Biochemist: What is the target, and where does the binder sit?

Structural biologist: It is a STAS-like domain-containing protein from Methylovulum psychrotolerans. The site is mostly helical, with a little strand and loop. All structures and outcomes here are computed, and none is measured.

Biochemist: The target sequence is MNDTNSEFFYAGGSDLASRVSARDLRGQVEQAVMQGKRAVIELSNVISMSESYADELFAVLVAHYGLEWFANNIQLRHQSPHAPHVLLSIATAIRRRLENQDSHEVKATIDGLIAAKKYANAHPVHPQ

The starting minibinder is SSLLAALLKILDNNYDNPLFIVVLVEVVLQEGKVGSEEIEKAIEKIAEIAKENEEAKEIFEKLVEILEEKSDDPKKKKILKRLKKKVNN

This is the structural model for those sequences.
Amino acid sequence: MNDTNSEFFYAGGSDLASRVSARDLRGQVEQAVMQGKRAVIELSNVISMSESYADELFAVLVAHYGLEWFANNIQLRHQSPHAPHVLLSIATAIRRRLENQDSHEVKATIDGLIAAKKYANAHPVHPQ
Amino acid sequence: SSLLAALLKILDNNYDNPLFIVVLVEVVLQEGKVGSEEIEKAIEKIAEIAKENEEAKEIFEKLVEILEEKSDDPKKKKILKRLKKKVNN
Repeated sequence: MNDTNSEFFYAGGSDLASRVSARDLRGQVEQAVMQGKRAVIELSNVISMSESYADELFAVLVAHYGLEWFANNIQLRHQSPHAPHVLLSIATAIRRRLENQDSHEVKATIDGLIAAKKYANAHPVHPQ
Repeated sequence: SSLLAALLKILDNNYDNPLFIVVLVEVVLQEGKVGSEEIEKAIEKIAEIAKENEEAKEIFEKLVEILEEKSDDPKKKKILKRLKKKVNN
């Protein structure tokens, strides 16, 4: 794709675990894409990424906007020996969200409903 | 599965993002069903991309090492061996 209208984002550390930080970064990424930019997320410095962080930043984007939107608007930079581990964390988070959307009846009756309520209560959108 | 079909469509149309290959490998391992036409199509697609794209091949090789160390499941190890064979001919 054309990189002349891209905005670059840095995840802010080598060991990424904070959902708050992930959510803040996701908001910036969403804003850039709404302005017509492609978001380039630099991950080459990242050694480890928790499943919570991967979910909040990347899997939520896919769940909200879809895989095709993600493929078109998000670019990951990962030139690092740690890239396979980091990509696997992101991929696992994405797979879980998308599979849970389809097999909701198997899991959602008990655990999925509780998890959704816990997420909404623990991560309010507005308080910062 | 609907996720598998969506991934194959994305990889057919416009891909060069190693992330979606990693997602596809993980979906193949999670479904773990030998003889499924969809699983066989996915294995062929992974092999095709790894043969044509050196970055994808490097990530695939390292990914397989990671997954082999993490999994004690014989079915997943069998699928990983099959994937490796297809990539290497």

Binder Val23, in helix 2, rests against target Ala91. Is it correct to say that Val23→Glu outperforms the start?

Structural biologist: No, it is predicted to bind far worse, with no reliable pose. Burying a charge against alanine's methyl group is probably costly.

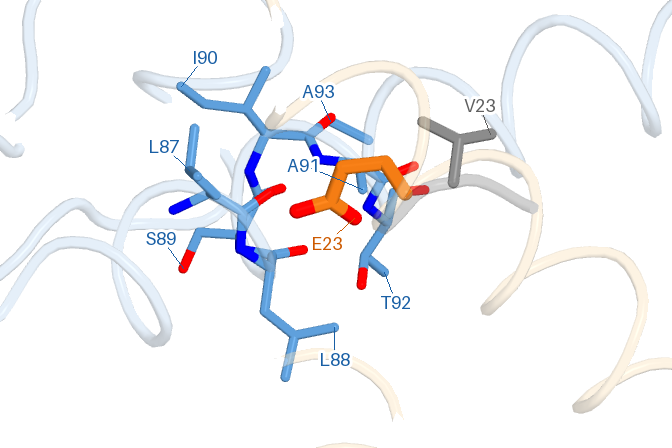
Val23→Glu laid onto the earlier pose near target Ala91, with the old side chain gray, the new one orange and target residues blue. The close-ups each come from a single predicted structure, whose polar contacts are dashed; only those that persist from model to model count as bonds in the text.

Biochemist: Binder Leu19 nestles among target Phe70, Leu76, Leu87, Ile90 and Ala91, while binder Lys70 grazes Leu88. Leu19→Ile + Lys70→Phe: good idea or bad?

Structural biologist: Bad; predicted binding drops. Ile19 loses target Phe70, and the new phenylalanine only brushes His85. Isoleucine's shape may suit the pocket less well, but either change could be responsible.

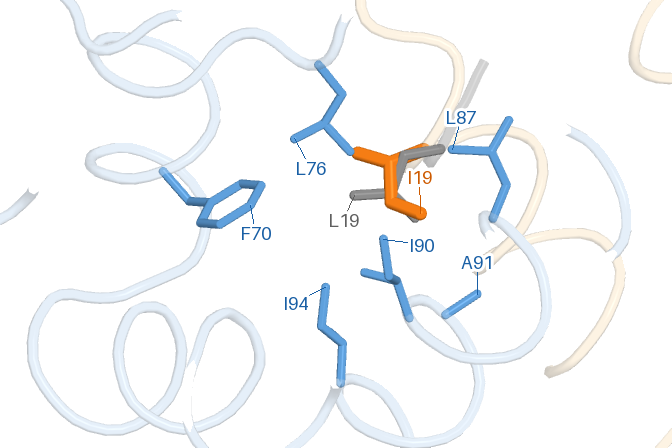
Leu19→Ile beside target Phe70, Leu76, Leu87 and Ile90.

Biochemist: Binder Glu26 hydrogen-bonds to target Thr92 and forms a salt bridge with Arg95. Which way does Glu26→Tyr move binding?

Structural biologist: Sharply downward in the prediction, leaving no dependable pose. Tyrosine cannot form the salt bridge, and its ring may be too bulky.

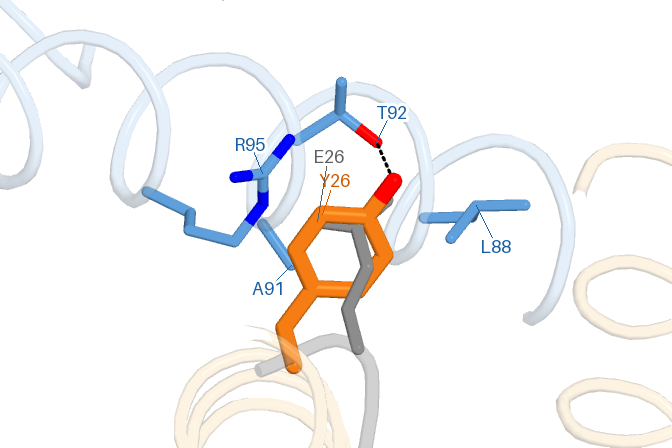
Glu26→Tyr near target Thr92 and Arg95.

Biochemist: Does Glu26→Asp, at that same position, outperform the start?

Structural biologist: Yes, it is predicted to, and it becomes the current lead. Asp26 gives up Thr92 but keeps the Arg95 salt bridge. The charge seems to matter more than those hydrogen bonds, and a shorter side chain may fit more easily.

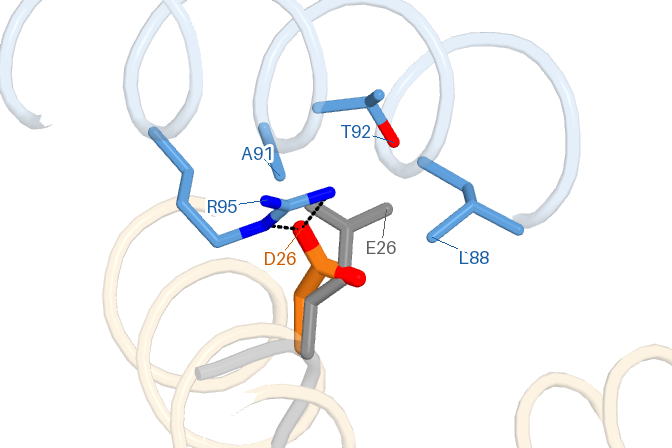
Glu26→Asp near target Thr92 and Arg95.

Biochemist: Binder Asn14, in a loop, skims target Ala71, and Ile59, in helix 4, meets Leu87. Is Asn14→Lys + Ile59→Met a good idea?

Structural biologist: It makes little difference; predicted binding holds steady and the lead stays. Lys14 grazes Asn72, and Met59 adds Pro84, perhaps too peripheral a contact to matter.

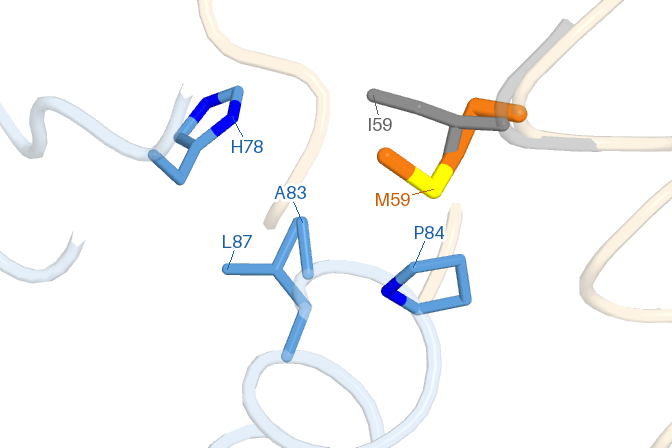
Ile59→Met beside target Pro84 and Leu87.

Biochemist: Binder Pro18 lies against target His78, and Ile66 against Pro84 and His85. Which direction for Pro18→Arg + Ile66→Asn?

Structural biologist: Steeply downward for computed binding. Arg18 only brushes His78, Gln79 and Leu87, Asn66 makes no lasting contact, and binder Leu67 loses Leu88. Binder Tyr15 gains Ala71 and Asn72, but that apparently cannot replace the lost nonpolar packing. Neither change can be singled out.

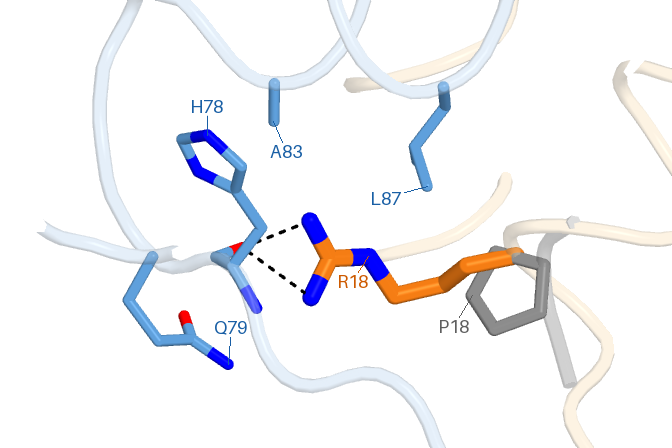
Pro18→Arg near target His78, Gln79 and Leu87.

Biochemist: Binder Leu19 fills its pocket, and Val27 touches target Arg95. Does Leu19→Val + Val27→His beat the current lead?

Structural biologist: No, it is predicted to fall far short. His27 just grazes Arg95 and Glu99, though binder Asn17 gains a hydrogen bond to the Ile74 backbone. Val19, like Ile19, misses target Phe70. That suggests leucine's reach matters, although both mutants carry a second change.

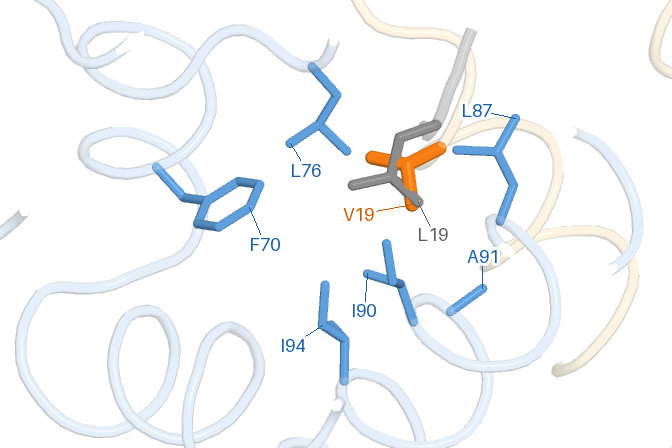
Leu19→Val beside target Phe70, Leu76, Leu87 and Ile90.

Biochemist: Binder Ile66 covers target Pro84 and His85. Ile66→Trp: good idea or bad?

Structural biologist: Bad; modelled affinity falls. Trp66 trades Pro84 for Leu88. Some neighbours gain contacts, but binder Leu67 loses Leu88 and binder Phe20 loses target Phe70. The large ring probably displaces existing packing.

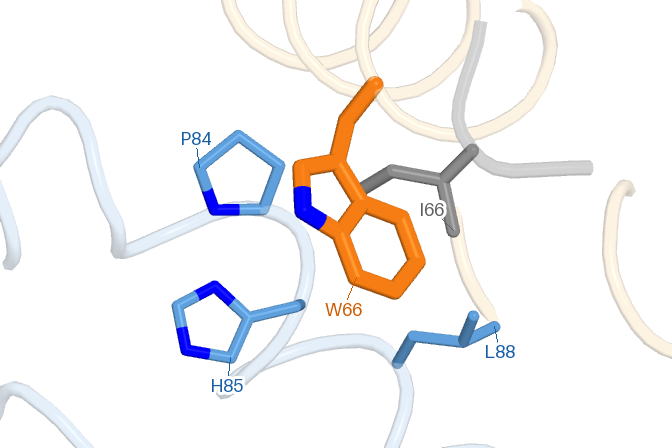
Ile66→Trp beside target Pro84, His85 and Leu88.

Biochemist: Binder Val23 touches target Ala91, and Glu31 sits near the like-charged Glu99. Where does Val23→Leu + Glu31→Ser take binding?

Structural biologist: Upward, by prediction, so this mutant becomes the current lead, with Asp26 retained. Leu23 reaches Ile94 and Arg95 as well as Ala91, while Ser31 makes no persistent contact. Fuller packing, relief of charge repulsion or both could explain the gain.

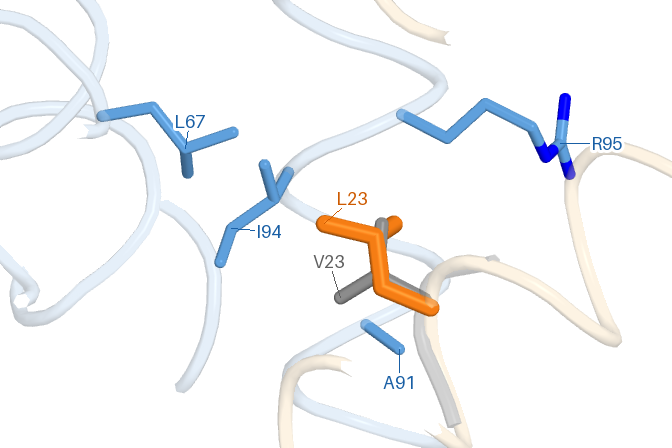
Val23→Leu beside target Ala91, Ile94 and Arg95.

Biochemist: Binder Leu7, in helix 1, meets target Leu67, and Lys62 meets Pro84. Does Leu7→Trp + Lys62→Trp outperform the lead?

Structural biologist: No, its predicted binding is much weaker. Both rings keep those partners, and Trp62 adds Ser80, but binder Leu3 loses Arg95 and binder Leu67 loses Leu88. Bulk at either position may unsettle the fit.

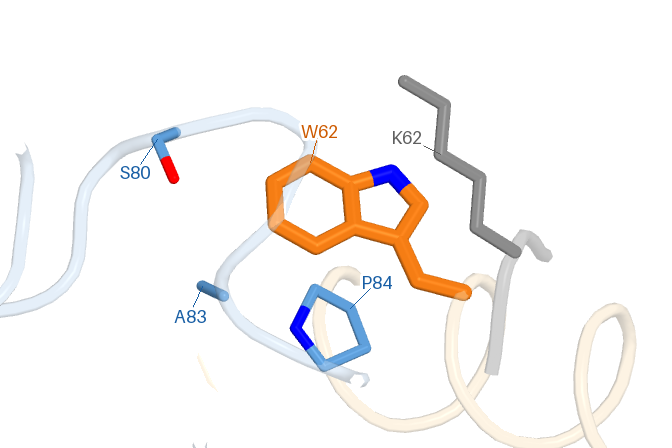
Lys62→Trp near target Ser80 and Pro84.

Biochemist: Binder Leu23 spans target Ala91, Ile94 and Arg95, and Leu63 rests on Leu88. Is Leu23→Ala + Leu63→Asp a good idea?

Structural biologist: A very bad one; predicted binding plunges and no convincing pose remains. Alanine probably leaves a cavity, while aspartate puts charge against a hydrophobic residue. Their shares cannot be separated.

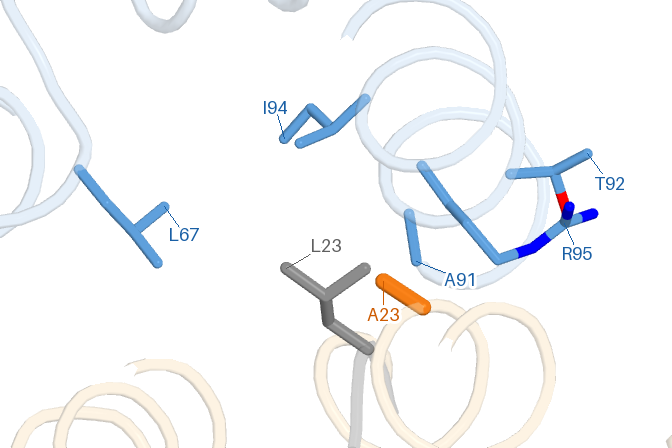
Leu23→Ala laid onto the earlier pose near target Ala91, Ile94 and Arg95.

Biochemist: Binder Lys70 only skims target Leu88. Which direction for Lys70→Arg?

Structural biologist: No real movement in predicted binding. Arg70 keeps the charge and merely brushes His85 and Leu88, so it likely contributes little.

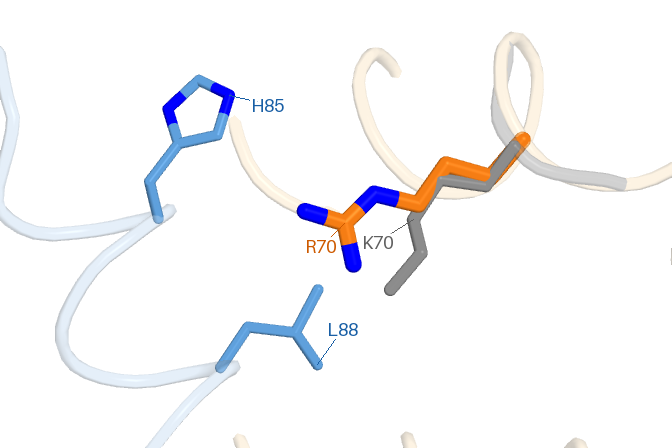
Lys70→Arg near target His85 and Leu88.

Biochemist: Binder Lys62 leans on target Pro84. Does Lys62→Arg beat the lead?

Structural biologist: No, the two are predicted to be on par. Arg62 keeps Pro84, touches Pro81 and hydrogen-bonds to its backbone. That bond may offer little over bonding to water.

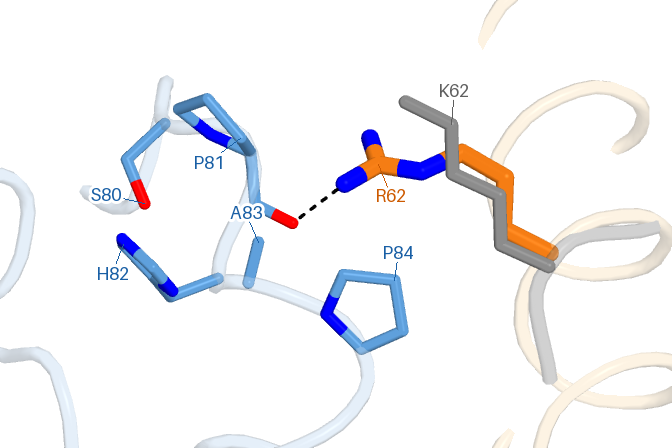
Lys62→Arg beside target Pro81 and Pro84.

Biochemist: Binder Lys9 forms a salt bridge with target Glu68. Lys9→Arg: good or bad?

Structural biologist: Neither; expected affinity holds steady. The bridge persists, and binder Ile10 picks up Ala71. Either positive side chain seems to serve.

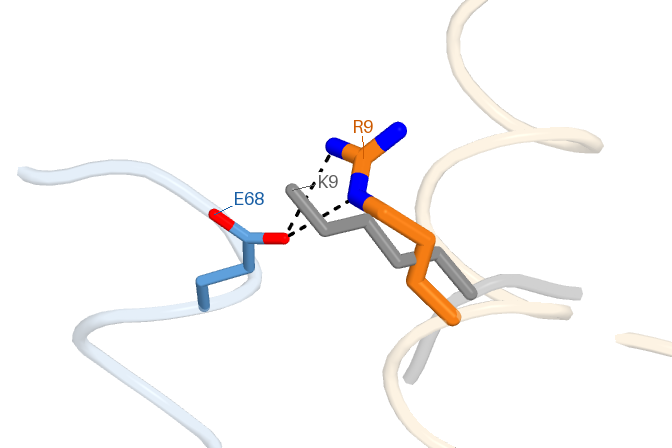
Lys9→Arg beside target Glu68.

Biochemist: Back to binder Lys62, against target Pro84. Which way does Lys62→Ile go?

Structural biologist: Predicted binding stays about level. Ile62 still touches Pro84, suggesting that carbon contact is enough here and the charge is dispensable.

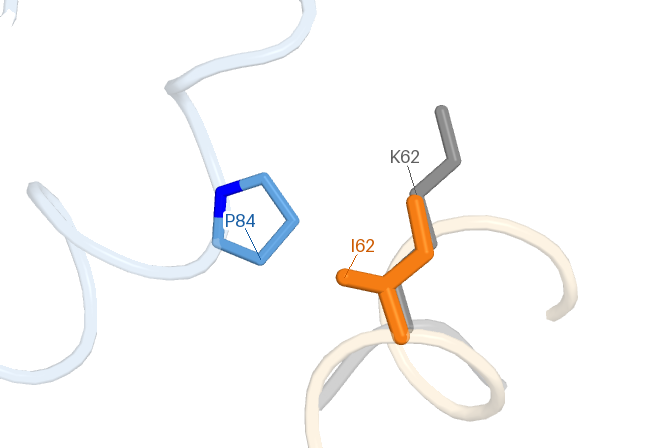
Lys62→Ile beside target Pro84.

Biochemist: Binder Leu3 sits against target Arg95 and Leu98. Does Leu3→Tyr outperform the lead?

Structural biologist: No, it is modelled as comparable, so the lead stays. Tyr3 keeps Leu98 and swaps Arg95 for a hydrogen bond to Glu99, while binder Ile10 gains Ala71. The gains and the loss may cancel.

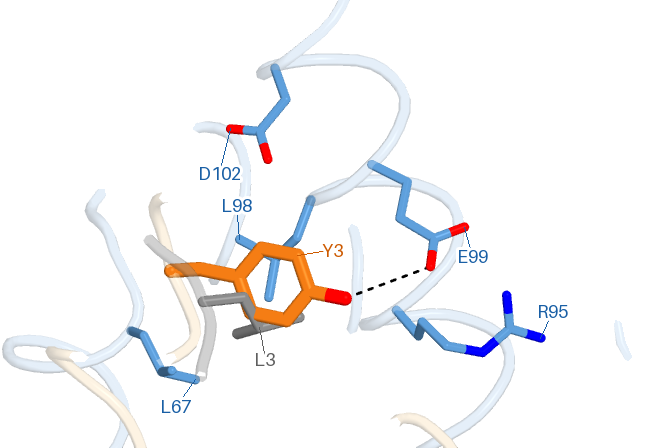
Leu3→Tyr near target Arg95, Leu98 and Glu99.

Biochemist: Binder Pro18 touches target His78. Pro18→Met: good idea or bad?

Structural biologist: Good; predicted affinity rises, and it becomes the current lead. Met18 keeps His78, and binder Asp26 gains Leu88. A flexible nonpolar side chain may settle better against the histidine ring, but the contacts don't clearly explain the gain.

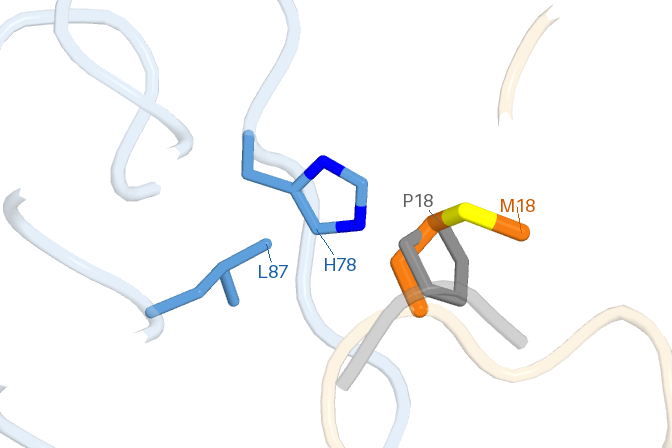
Pro18→Met near target His78 and Leu87.

Biochemist: Which design is best overall?

Structural biologist: The one carrying Pro18→Met + Val23→Leu + Glu26→Asp + Glu31→Ser. It is predicted to bind far better than the start, with a confidently modelled interface. Its sequence is SSLLAALLKILDNNYDNMLFIVLLVDVVLQSGKVGSEEIEKAIEKIAEIAKENEEAKEIFEKLVEILEEKSDDPKKKKILKRLKKKVNN

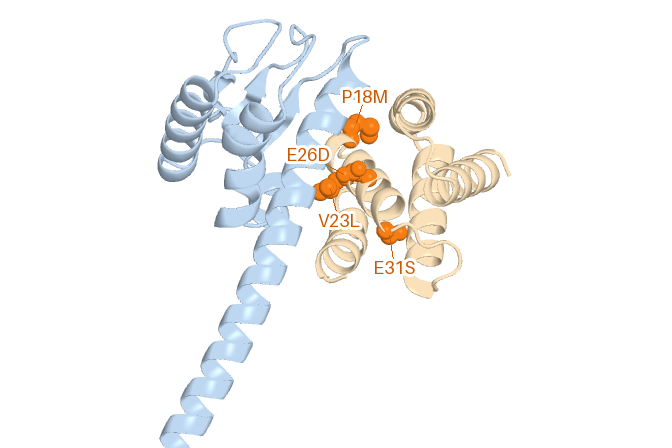
The final complex, with the target pale blue, the binder pale orange and side chains that differ from the start as orange spheres.

Biochemist: So what does this target want from a binder?

Structural biologist: The predictions favor a hydrophobic centre on binder helix 2. Leu19 fills the pocket around target Phe70, Leu76 and Ile90, Phe20 covers target Leu67, Phe70 and Ala71, and Leu23 reaches Ala91 and Ile94. Beside that centre, they favor a short acid at binder position 26 to pair with Arg95, and methionine at 18 against His78. Serine at 31 may help by removing a negative charge near Glu99.

On the flanks, binder Leu7 and Ile10 cover target Leu67, while binder Leu63, Ile66 and Leu67 cover the patch of Pro84, His85 and Leu88. Medium-sized nonpolar side chains appear to suit both. Binder positions 3, 9, 62 and 70 tolerate some substitution, without predicted gain.

The predictions argue against charge at binder position 23 and large rings at 26 or 66. Less certainly, because those changes come in pairs, they disfavor isoleucine or valine at 19, alanine at 23, and polar side chains at 63 or 66.